The target is serine--tRNA ligase from Amniota, possibly a single domain of it.

Target sequence: DIIRQKRLSHVSGHRSYYLRGAGALLQHGLVNFTLNKLVRRGFTPMTVPDLLRGAVFEGCGMTPNATPSQIYNIDPSRFEDLNLAGTAEVGLAGYFMDHTVAVRDLPVRMVCSSTCYRAETDTGKEPRGLYRVHHFTKVEMFGVTGPGLEQSSQLLEDFLSLQVEILTELGLHFRVLDMPTQELGLPAYRKFDIEAWMPGRGRFGEVSSASNCTDFQSRRLHIMFRTEAGELRFAHTVRAARPGPPQSFPSVLQGPGYPRGS

Starting binder sequence: MSRRRVKQVSIIYFTPDFEIVLKDIENELEAQGLSIEEARRRSFEEDGERIIILVVDGYEYTFRIRREKTPSGRTRYRLIVSVKPLS

Here is the predicted structure of the unmutated complex.
Amino acid sequence: DIIRQKRLSHVSGHRSYYLRGAGALLQHGLVNFTLNKLVRRGFTPMTVPDLLRGAVFEGCGMTPNATPSQIYNIDPSRFEDLNLAGTAEVGLAGYFMDHTVAVRDLPVRMVCSSTCYRAETDTGKEPRGLYRVHHFTKVEMFGVTGPGLEQSSQLLEDFLSLQVEILTELGLHFRVLDMPTQELGLPAYRKFDIEAWMPGRGRFGEVSSASNCTDFQSRRLHIMFRTEAGELRFAHTVRAARPGPPQSFPSVLQGPGYPRGS
Amino acid sequence: MSRRRVKQVSIIYFTPDFEIVLKDIENELEAQGLSIEEARRRSFEEDGERIIILVVDGYEYTFRIRREKTPSGRTRYRLIVSVKPLS
């Protein structure tokens, strides 16, 4: 009733959905709740471009021209080197590309709500529902820190703590996976995955993550800061994301849902 | 230098209710076809942690449950799951 997923081939294709009425209001409410909390905690709210050059994706550790790729490319015969962001991380990191951040402004903490686009491919049987869709809303936290792993590690812990606080206030049953090094992607030095209980499926599903990328992205995007002695150094970047309502709706709408329901 | 690798994952549950953590562990065991009854029999405490050791198909699974406090003083539990091959 609040979500339409069926019979969308002639409009948008598979893996699309509409939210209507209370469902649309729930999405707005969850986004605003998160943004307001983070702004009160000193995060700078941002809006970012959705279309970005491939070099920014590559600097973040993504492969925009891979075959197959989850990144939508704009038709190059019409627009050279433009790609749709699957996460606001790309736009936020791009804001700092080729910039030197003043040391007194570190750590930088930004938050952005954006629509995320993913070119999901249908191979084999696909589950129904909102977990593998072509578009969704995400709230992304992004941080830039100065020297040493200690500062970036502390910011990662701060981001994780805020994610836990938000999920707890929403009343979700969740757990946090402290990812082993074998499962980290190239840009991540340390990563936490957050899973929430999915009552309809009787299992946990990923709803959030937090990563410390150290200077991986900064070296590739040339994100610098100047030390007290005047020396230029690469900054560290830290990010965390909370997927929007379609991925979190089953958990939010049905409550914690763990056997006793509270 | 050739070494057998121990695979380890750490899972944090933000709840003061230990029984919820145990139920999640039992659900994972059942989903993987492992015996809940054997897990109960092989459960013990060491240094204030609850430990479960299962040996299945030449692998040793260790489930270590550590009680922790958040910075705000709330109780949480950390589950450390490791698996190693037996030789």
């Amino acid at each position: 009733d609040i979500i339409r997923q069926k019979r969308l081939s002639h409009v948008s294709g598979h893996r699309s959905y509409y939210l209507r009425g209370a469902g649309a209001l729930l999405q707005h409410g969850l986004v605003n709740f998160t943004l307001n909390k983070l702004v009160r905690r000193g995060f700078t709210p941002m809006t970012v471009p959705d279309l970005l050059r491939g070099a920014v994706f590559e600097g973040c550790g993504m492969t925009p021209n891979a075959t197959p790729s989850q990144i939508y490319n704009i038709d190059p015969s019409r627009f050279e080197d433009l790609n749709l962001a699957g996460t606001a991380e790309v736009g936020l990191a791009g804001y700092f590309m080729d910039h030197t951040v003043a040391v007194r402004d570190l750590p930088v903490r930004m938050v952005c709500s954006s629509t995320c686009y993913r070119a999901e491919t249908d191979t084999g049987k696909e589950p129904r529902g909102l977990y593998r869709v072509h578009h969704f809303t995400k709230v992304e936290m992004f941080g830039v820190t100065g020297p040493g792993l200690e500062q970036s590690s502390q910011l990662l812990e701060d981001f994780l703590s805020l994610q836990v606080e938000i999920l707890t206030e929403l009343g979700l049953h969740f757990r946090v996976l402290d990812m082993p090094t074998q499962e980290l992607g190239l840009p991540a030095y340390r990563k936490f995955d957050i899973e929430a209980w999915m009552p309809g499926r009787g299992r946990f599903g990923e709803v959030s993550s937090a990563s410390n990328c150290t200077d991986f992205q900064s070296r590739r995007l040339h994100i610098m800061f100047r030390t007290e002695a005047g020396e230029l150094r690469f900054a560290h970047t830290v990010r965390a994301a909370r997927p929007g309502p379609p991925q979190s709706f089953p958990s939010v709408l049905q409550g914690p849902g763990y056997p006793r329901g509270s | 230098m050739s070494r057998r690798r121990v695979k380890q994952v750490s899972i944090i549950y933000f709840t003061p209710d230990f029984e919820i953590v145990l139920k999640d562990i039992e659900n994972e065991l059942e989903a993987q076809g492992l015996s809940i009854e054997e897990a109960r029999r092989r459960s013990f405490e060491e240094d204030g942690e609850r430990i479960i050791i299962l040996v299945v198909d030449g692998y040793e699974y260790t489930f270590r449950i550590r009680r922790e406090k958040t910075p705000s003083g709330r109780t949480r539990y950390r589950l450390i799951v490791s698996v190693k091959p037996l030789s």

All structures and outcomes described here were predicted by computation, and none was measured.

## Round 1: D24->M

Binder residue D24, in the first helix, rested against the target's F204. With methionine there, the design was predicted to bind more weakly, and the starting design remained the running best. The variant could not be placed reliably on the target, so the cause is uncertain, although losing a short, acidic side chain may have mattered.

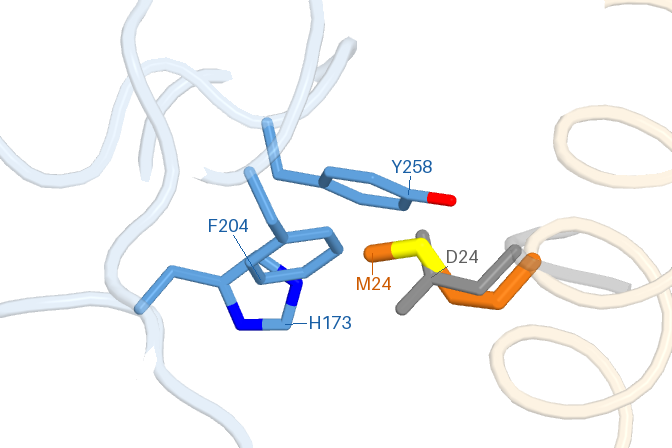
D24->M laid onto the earlier design's pose near target H173, F204 and Y258, with the old side chain gray, the new one orange and target residues blue. Here and below, any dashes link polar atoms that lie close in one sampled model; some don't hold up in repeat predictions, and the text doesn't count them.

## Round 2: F14->L

On the binder's first strand, F14 lay against target V164, F174 and V176. Predicted binding weakened with leucine, and the swap was dropped. Again no dependable pose emerged. Leucine is hydrophobic too, but may lack the reach and flat face that an aromatic ring offers this patch.

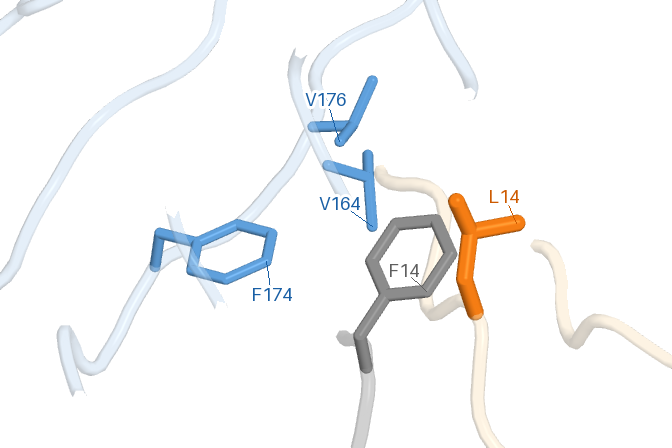
F14->L beside target V164, F174 and V176.

## Round 3: I12->T

The binder's I12 paired its first strand with the target through a backbone hydrogen bond to V176. The threonine variant was predicted to bind far more tightly and became the running best.

T12 kept the backbone bond. Elsewhere, binder I20 met target H173 and binder R74 met target T168, while Y13 lost its hydrogen bond to target R175. Threonine retains the branched shape that suits a strand but is smaller and more polar, which may have let the binder settle better. That reading is tentative, since the contact at position 12 itself was unchanged.

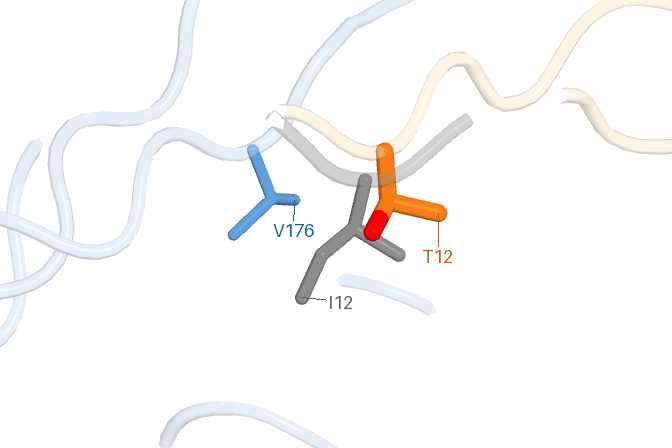
I12->T beside target V176.

## Round 4: Q8->K

Q8, earlier in the same binder strand, only grazed target P180. Lysine left predicted binding about the same and was not kept. K8 had no lasting contact with the target, suggesting that the glancing touch had contributed little.

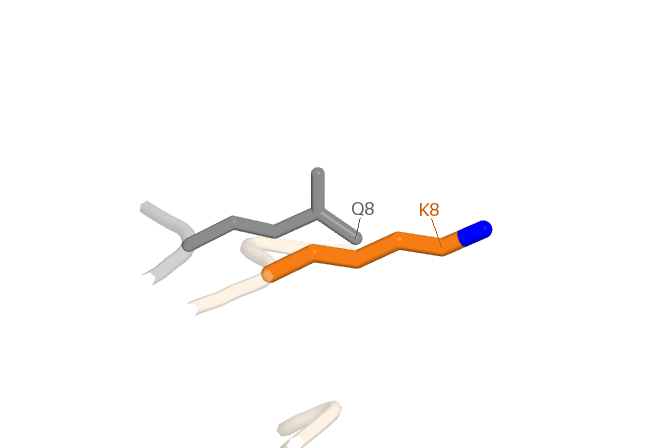
Q8->K, with no target residue near enough to be drawn.

## Round 5: S10->R

Binder S10 extended the strand pairing with a backbone hydrogen bond to target D178. With arginine, the design was predicted to bind more tightly, so the running best now carried I12->T + S10->R. The backbone bond persisted, and no new contact stood out to explain the gain. Attraction between the positive arginine and the acidic D178 is a plausible reason.

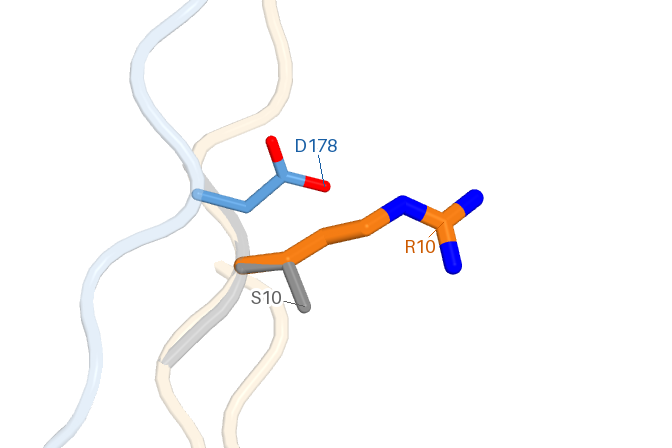
S10->R beside target D178.

## Round 6: F14->M

In the running best, F14 lay against target V164, F174 and V176 and made a backbone hydrogen bond to F174. The methionine variant was predicted to bind more weakly and was set aside. M14 held on to F174, backbone bond included, but lost both valines. Together with the leucine result, this suggested that hydrophobicity alone was insufficient and that the ring was needed to span the patch.

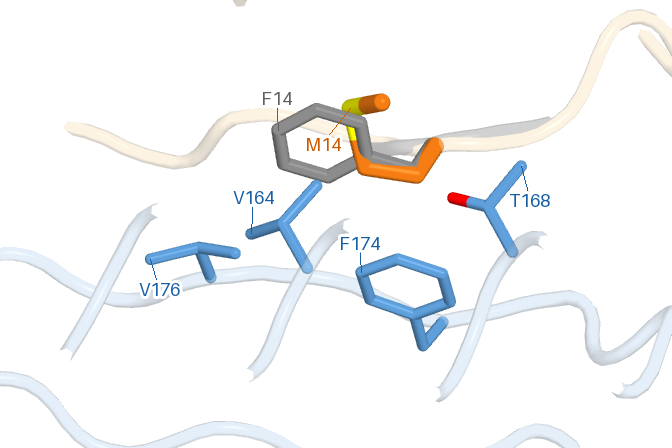
F14->M among target V164, T168, F174 and V176.

## Round 7: D24->E

By now binder D24 touched target R175 as well as F204, and formed a salt bridge with the arginine. Although glutamate preserved the charge, the design was predicted to bind far more weakly, and D24 stayed.

E24 made the same contacts, and binder Y13 regained its hydrogen bond to R175, so the contacts do not explain the loss. Methionine and glutamate are both longer than aspartate, which hints that this spot has room only for a short side chain.

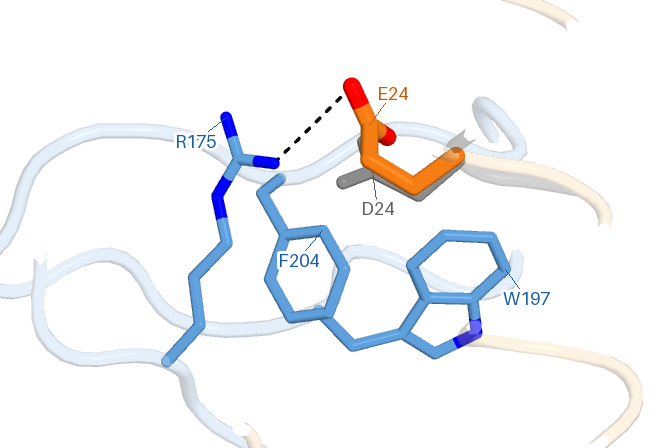
D24->E near target R175, W197 and F204.

## Round 8: Y13->G

From the binder's first strand, Y13 leaned on target R175 and F204. Glycine brought a large drop in predicted binding and was rejected. The variant had no trustworthy placement on the target. The swap removed a ring suited to both arginine and phenylalanine, and glycine's flexibility may also have unsettled the pairing strand.

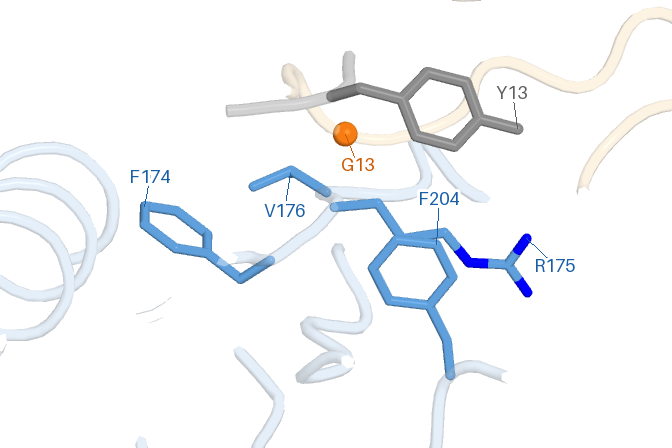
Y13->G laid onto the earlier design's pose, near target F174, R175, V176 and F204.

## Round 9: R3->F

R3, in the loop at the binder's N-terminus, made no persistent contact with the target. Tighter binding was predicted for phenylalanine, which joined T12 and R10 in the running best.

F3 did not engage the target either, but its neighbors did. Binder M1 came to rest on target P180 and E183, and binder R5 formed a salt bridge with E183. The benefit was probably indirect, perhaps because removing a charge from a run of arginines changed how the loop lay.

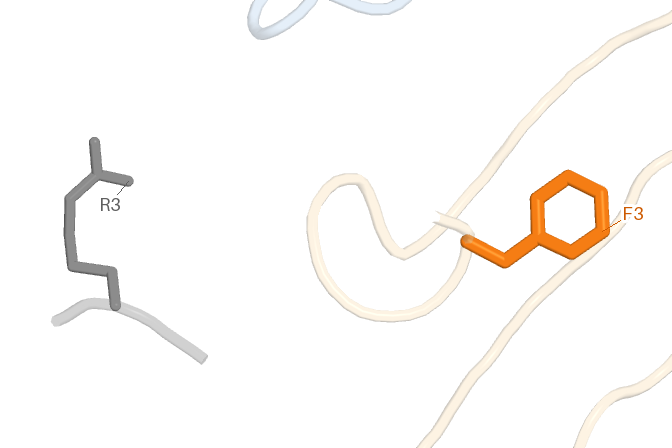
R3->F with the old binder laid onto the new pose and no target residue near enough to be drawn.

## Round 10: I20->W

I20, in the binder's first helix, sat against target H173, W197 and F204. The tryptophan variant was predicted to bind about as tightly, leaving the running best unchanged.

W20 kept H173 and W197, gave up F204 and reached target P256, G257, Y258 and P259. Meanwhile binder T15 lost its hydrogen bond and other contact with H173, and binder K23 parted from W197. The large ring's gains seem to have been offset by these losses.

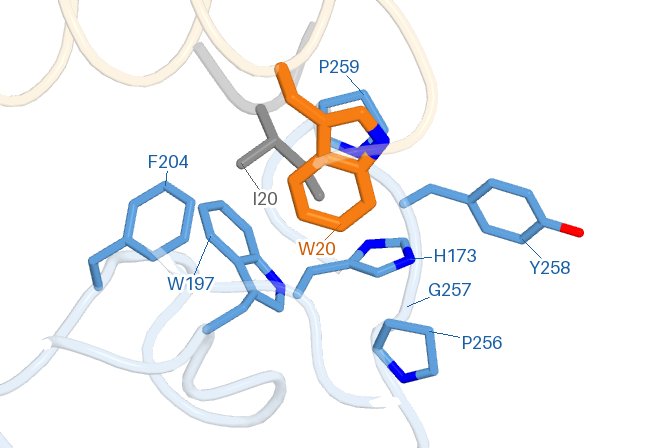
I20->W among target H173, W197, F204 and the stretch from P256 to P259.

## Round 11: E28->I

Farther along that helix, binder E28 formed a salt bridge with target R175. Predicted binding became far weaker with isoleucine, and the swap was discarded.

I28 made no stable target contact, and the pose shifted. Binder M1 and R5 lost their hold on target P180 and E183, while binder P16 and I20 met target P256 and Y13 again hydrogen-bonded to R175. The salt bridge had probably helped fix the binder's orientation, which an uncharged side chain could not do.

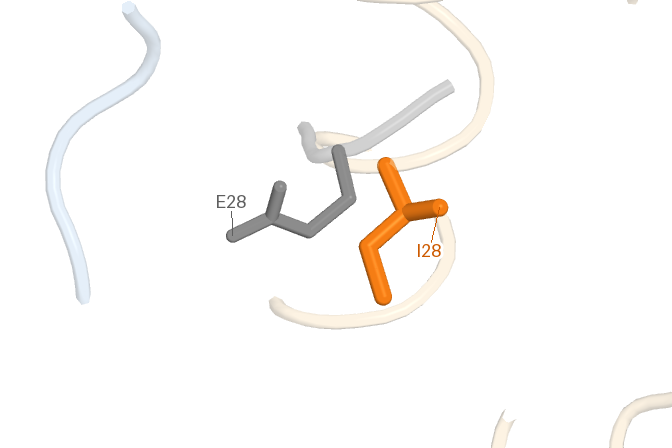
E28->I with the old binder laid onto the new pose and no target residue near enough to be drawn.

## Round 12: I20->L

This swap returned to binder I20 and its contacts with target H173, W197 and F204. Leucine made no appreciable difference to predicted binding, so isoleucine stayed. L20 touched the same residues. Like the tryptophan result, this suggested that the aromatic patch accepts hydrophobic side chains of varied shape.

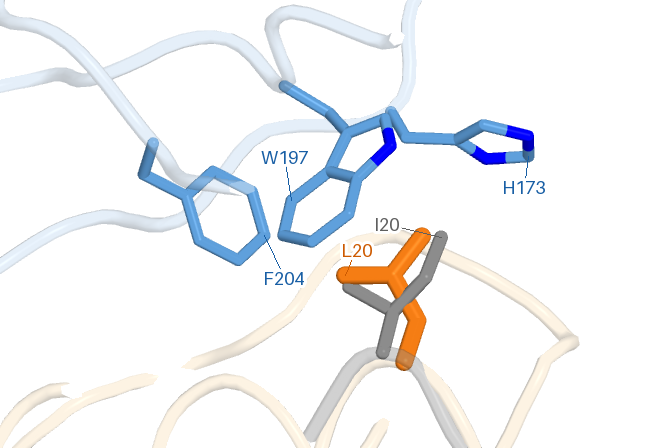
I20->L beside target H173, W197 and F204.

## Round 13: K23->L

Binder K23, also in the first helix, lay along target W197. The leucine variant was predicted to bind about as well as the running best and was not adopted. L23 also touched W197, presumably standing in for lysine's hydrocarbon stem, and the positive charge appeared dispensable.

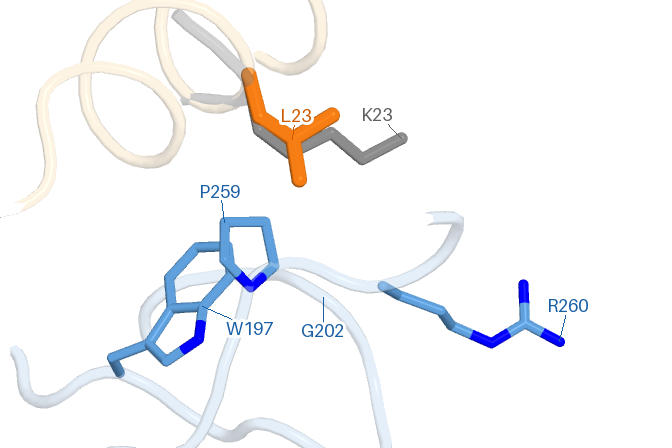
K23->L near target W197, G202, P259 and R260.

## Round 14: F14->Y

Binder F14 still covered target V164, F174 and V176, with its backbone bonded to F174. With tyrosine, predicted binding was essentially unchanged, and phenylalanine was retained. Y14 preserved all of these contacts, and its hydroxyl brought no evident benefit or cost. Set against leucine and methionine, it supported the inference that the aromatic ring was what mattered.

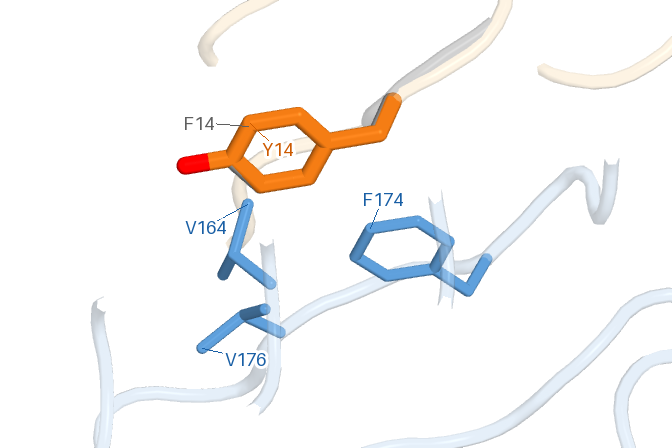
F14->Y beside target V164, F174 and V176.

## Round 15: K23->S

Here binder K23, resting on target W197, was replaced by a small polar residue. Predicted binding held roughly level, and the swap was not carried forward. S23 only brushed W197 and target G202. Since neither leucine nor serine changed the outcome, contact with W197 from this position probably counted for little.

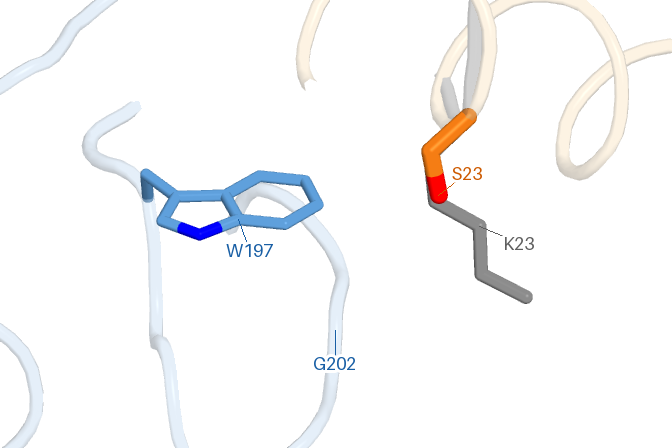
K23->S near target W197 and G202.

## Round 16: E28->R

This swap reversed the charge of binder E28, the salt-bridge partner of target R175. The variant was predicted to bind more weakly, so E28 stayed. R28 found a salt bridge with target E195 but also put a positive charge close to R175. The new pairing may explain why arginine cost less than isoleucine, though neither matched glutamate.

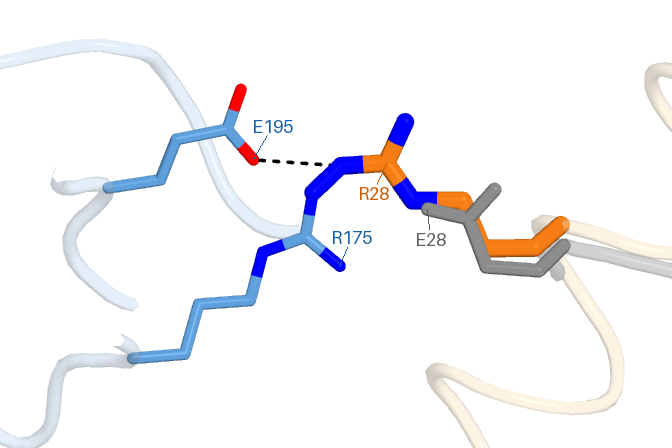
E28->R near target R175 and E195.

## The resulting design

The best design overall came from round 9 and carried R3->F + S10->R + I12->T. It was predicted to bind far more tightly than the starting design, and its interface was modelled with confidence.

Final binder sequence: MSFRRVKQVRITYFTPDFEIVLKDIENELEAQGLSIEEARRRSFEEDGERIIILVVDGYEYTFRIRREKTPSGRTRYRLIVSVKPLS

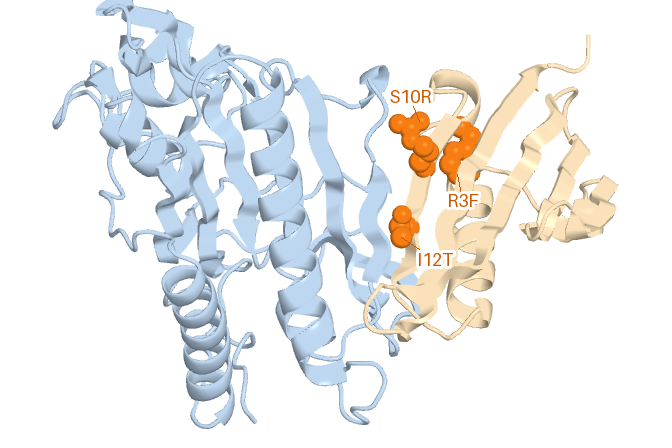
The whole final complex, with the target pale blue, the binder pale orange and side chains that differ from the start as orange spheres.

## What this target wants

The predictions favored a binder strand paired with the target's, with backbone hydrogen bonds from binder positions 10, 12 and 14 to D178, V176 and F174. Threonine in place of isoleucine at 12 gave the largest gain. Arginine suited position 10, where in the final model it formed a salt bridge with D178 despite the nearby positive charge of target R190. Position 14 needed an aromatic ring over target V164, F174 and V176, with phenylalanine or tyrosine preferred to leucine or methionine.

Target R175 was the other focus, met by binder I11, Y13, D24 and E28, with Y13 and D24 also against target F204. The predictions favored keeping the tyrosine, aspartate at 24 and glutamate at 28. They argued against glycine at 13, longer side chains at 24 even with the same charge, and hydrophobic or positive residues at 28. A hydrogen bond from Y13 to R175 did not look worth pursuing, since it vanished with the largest gain and returned with large losses.

Binder position 20 accepted each hydrophobic residue tried near target H173 and W197, and positions 8 and 23 tolerated their swaps without benefit. At the N-terminus, the predictions favored phenylalanine over arginine at position 3, apparently because it let binder M1 and R5 reach the target around P180 and E183.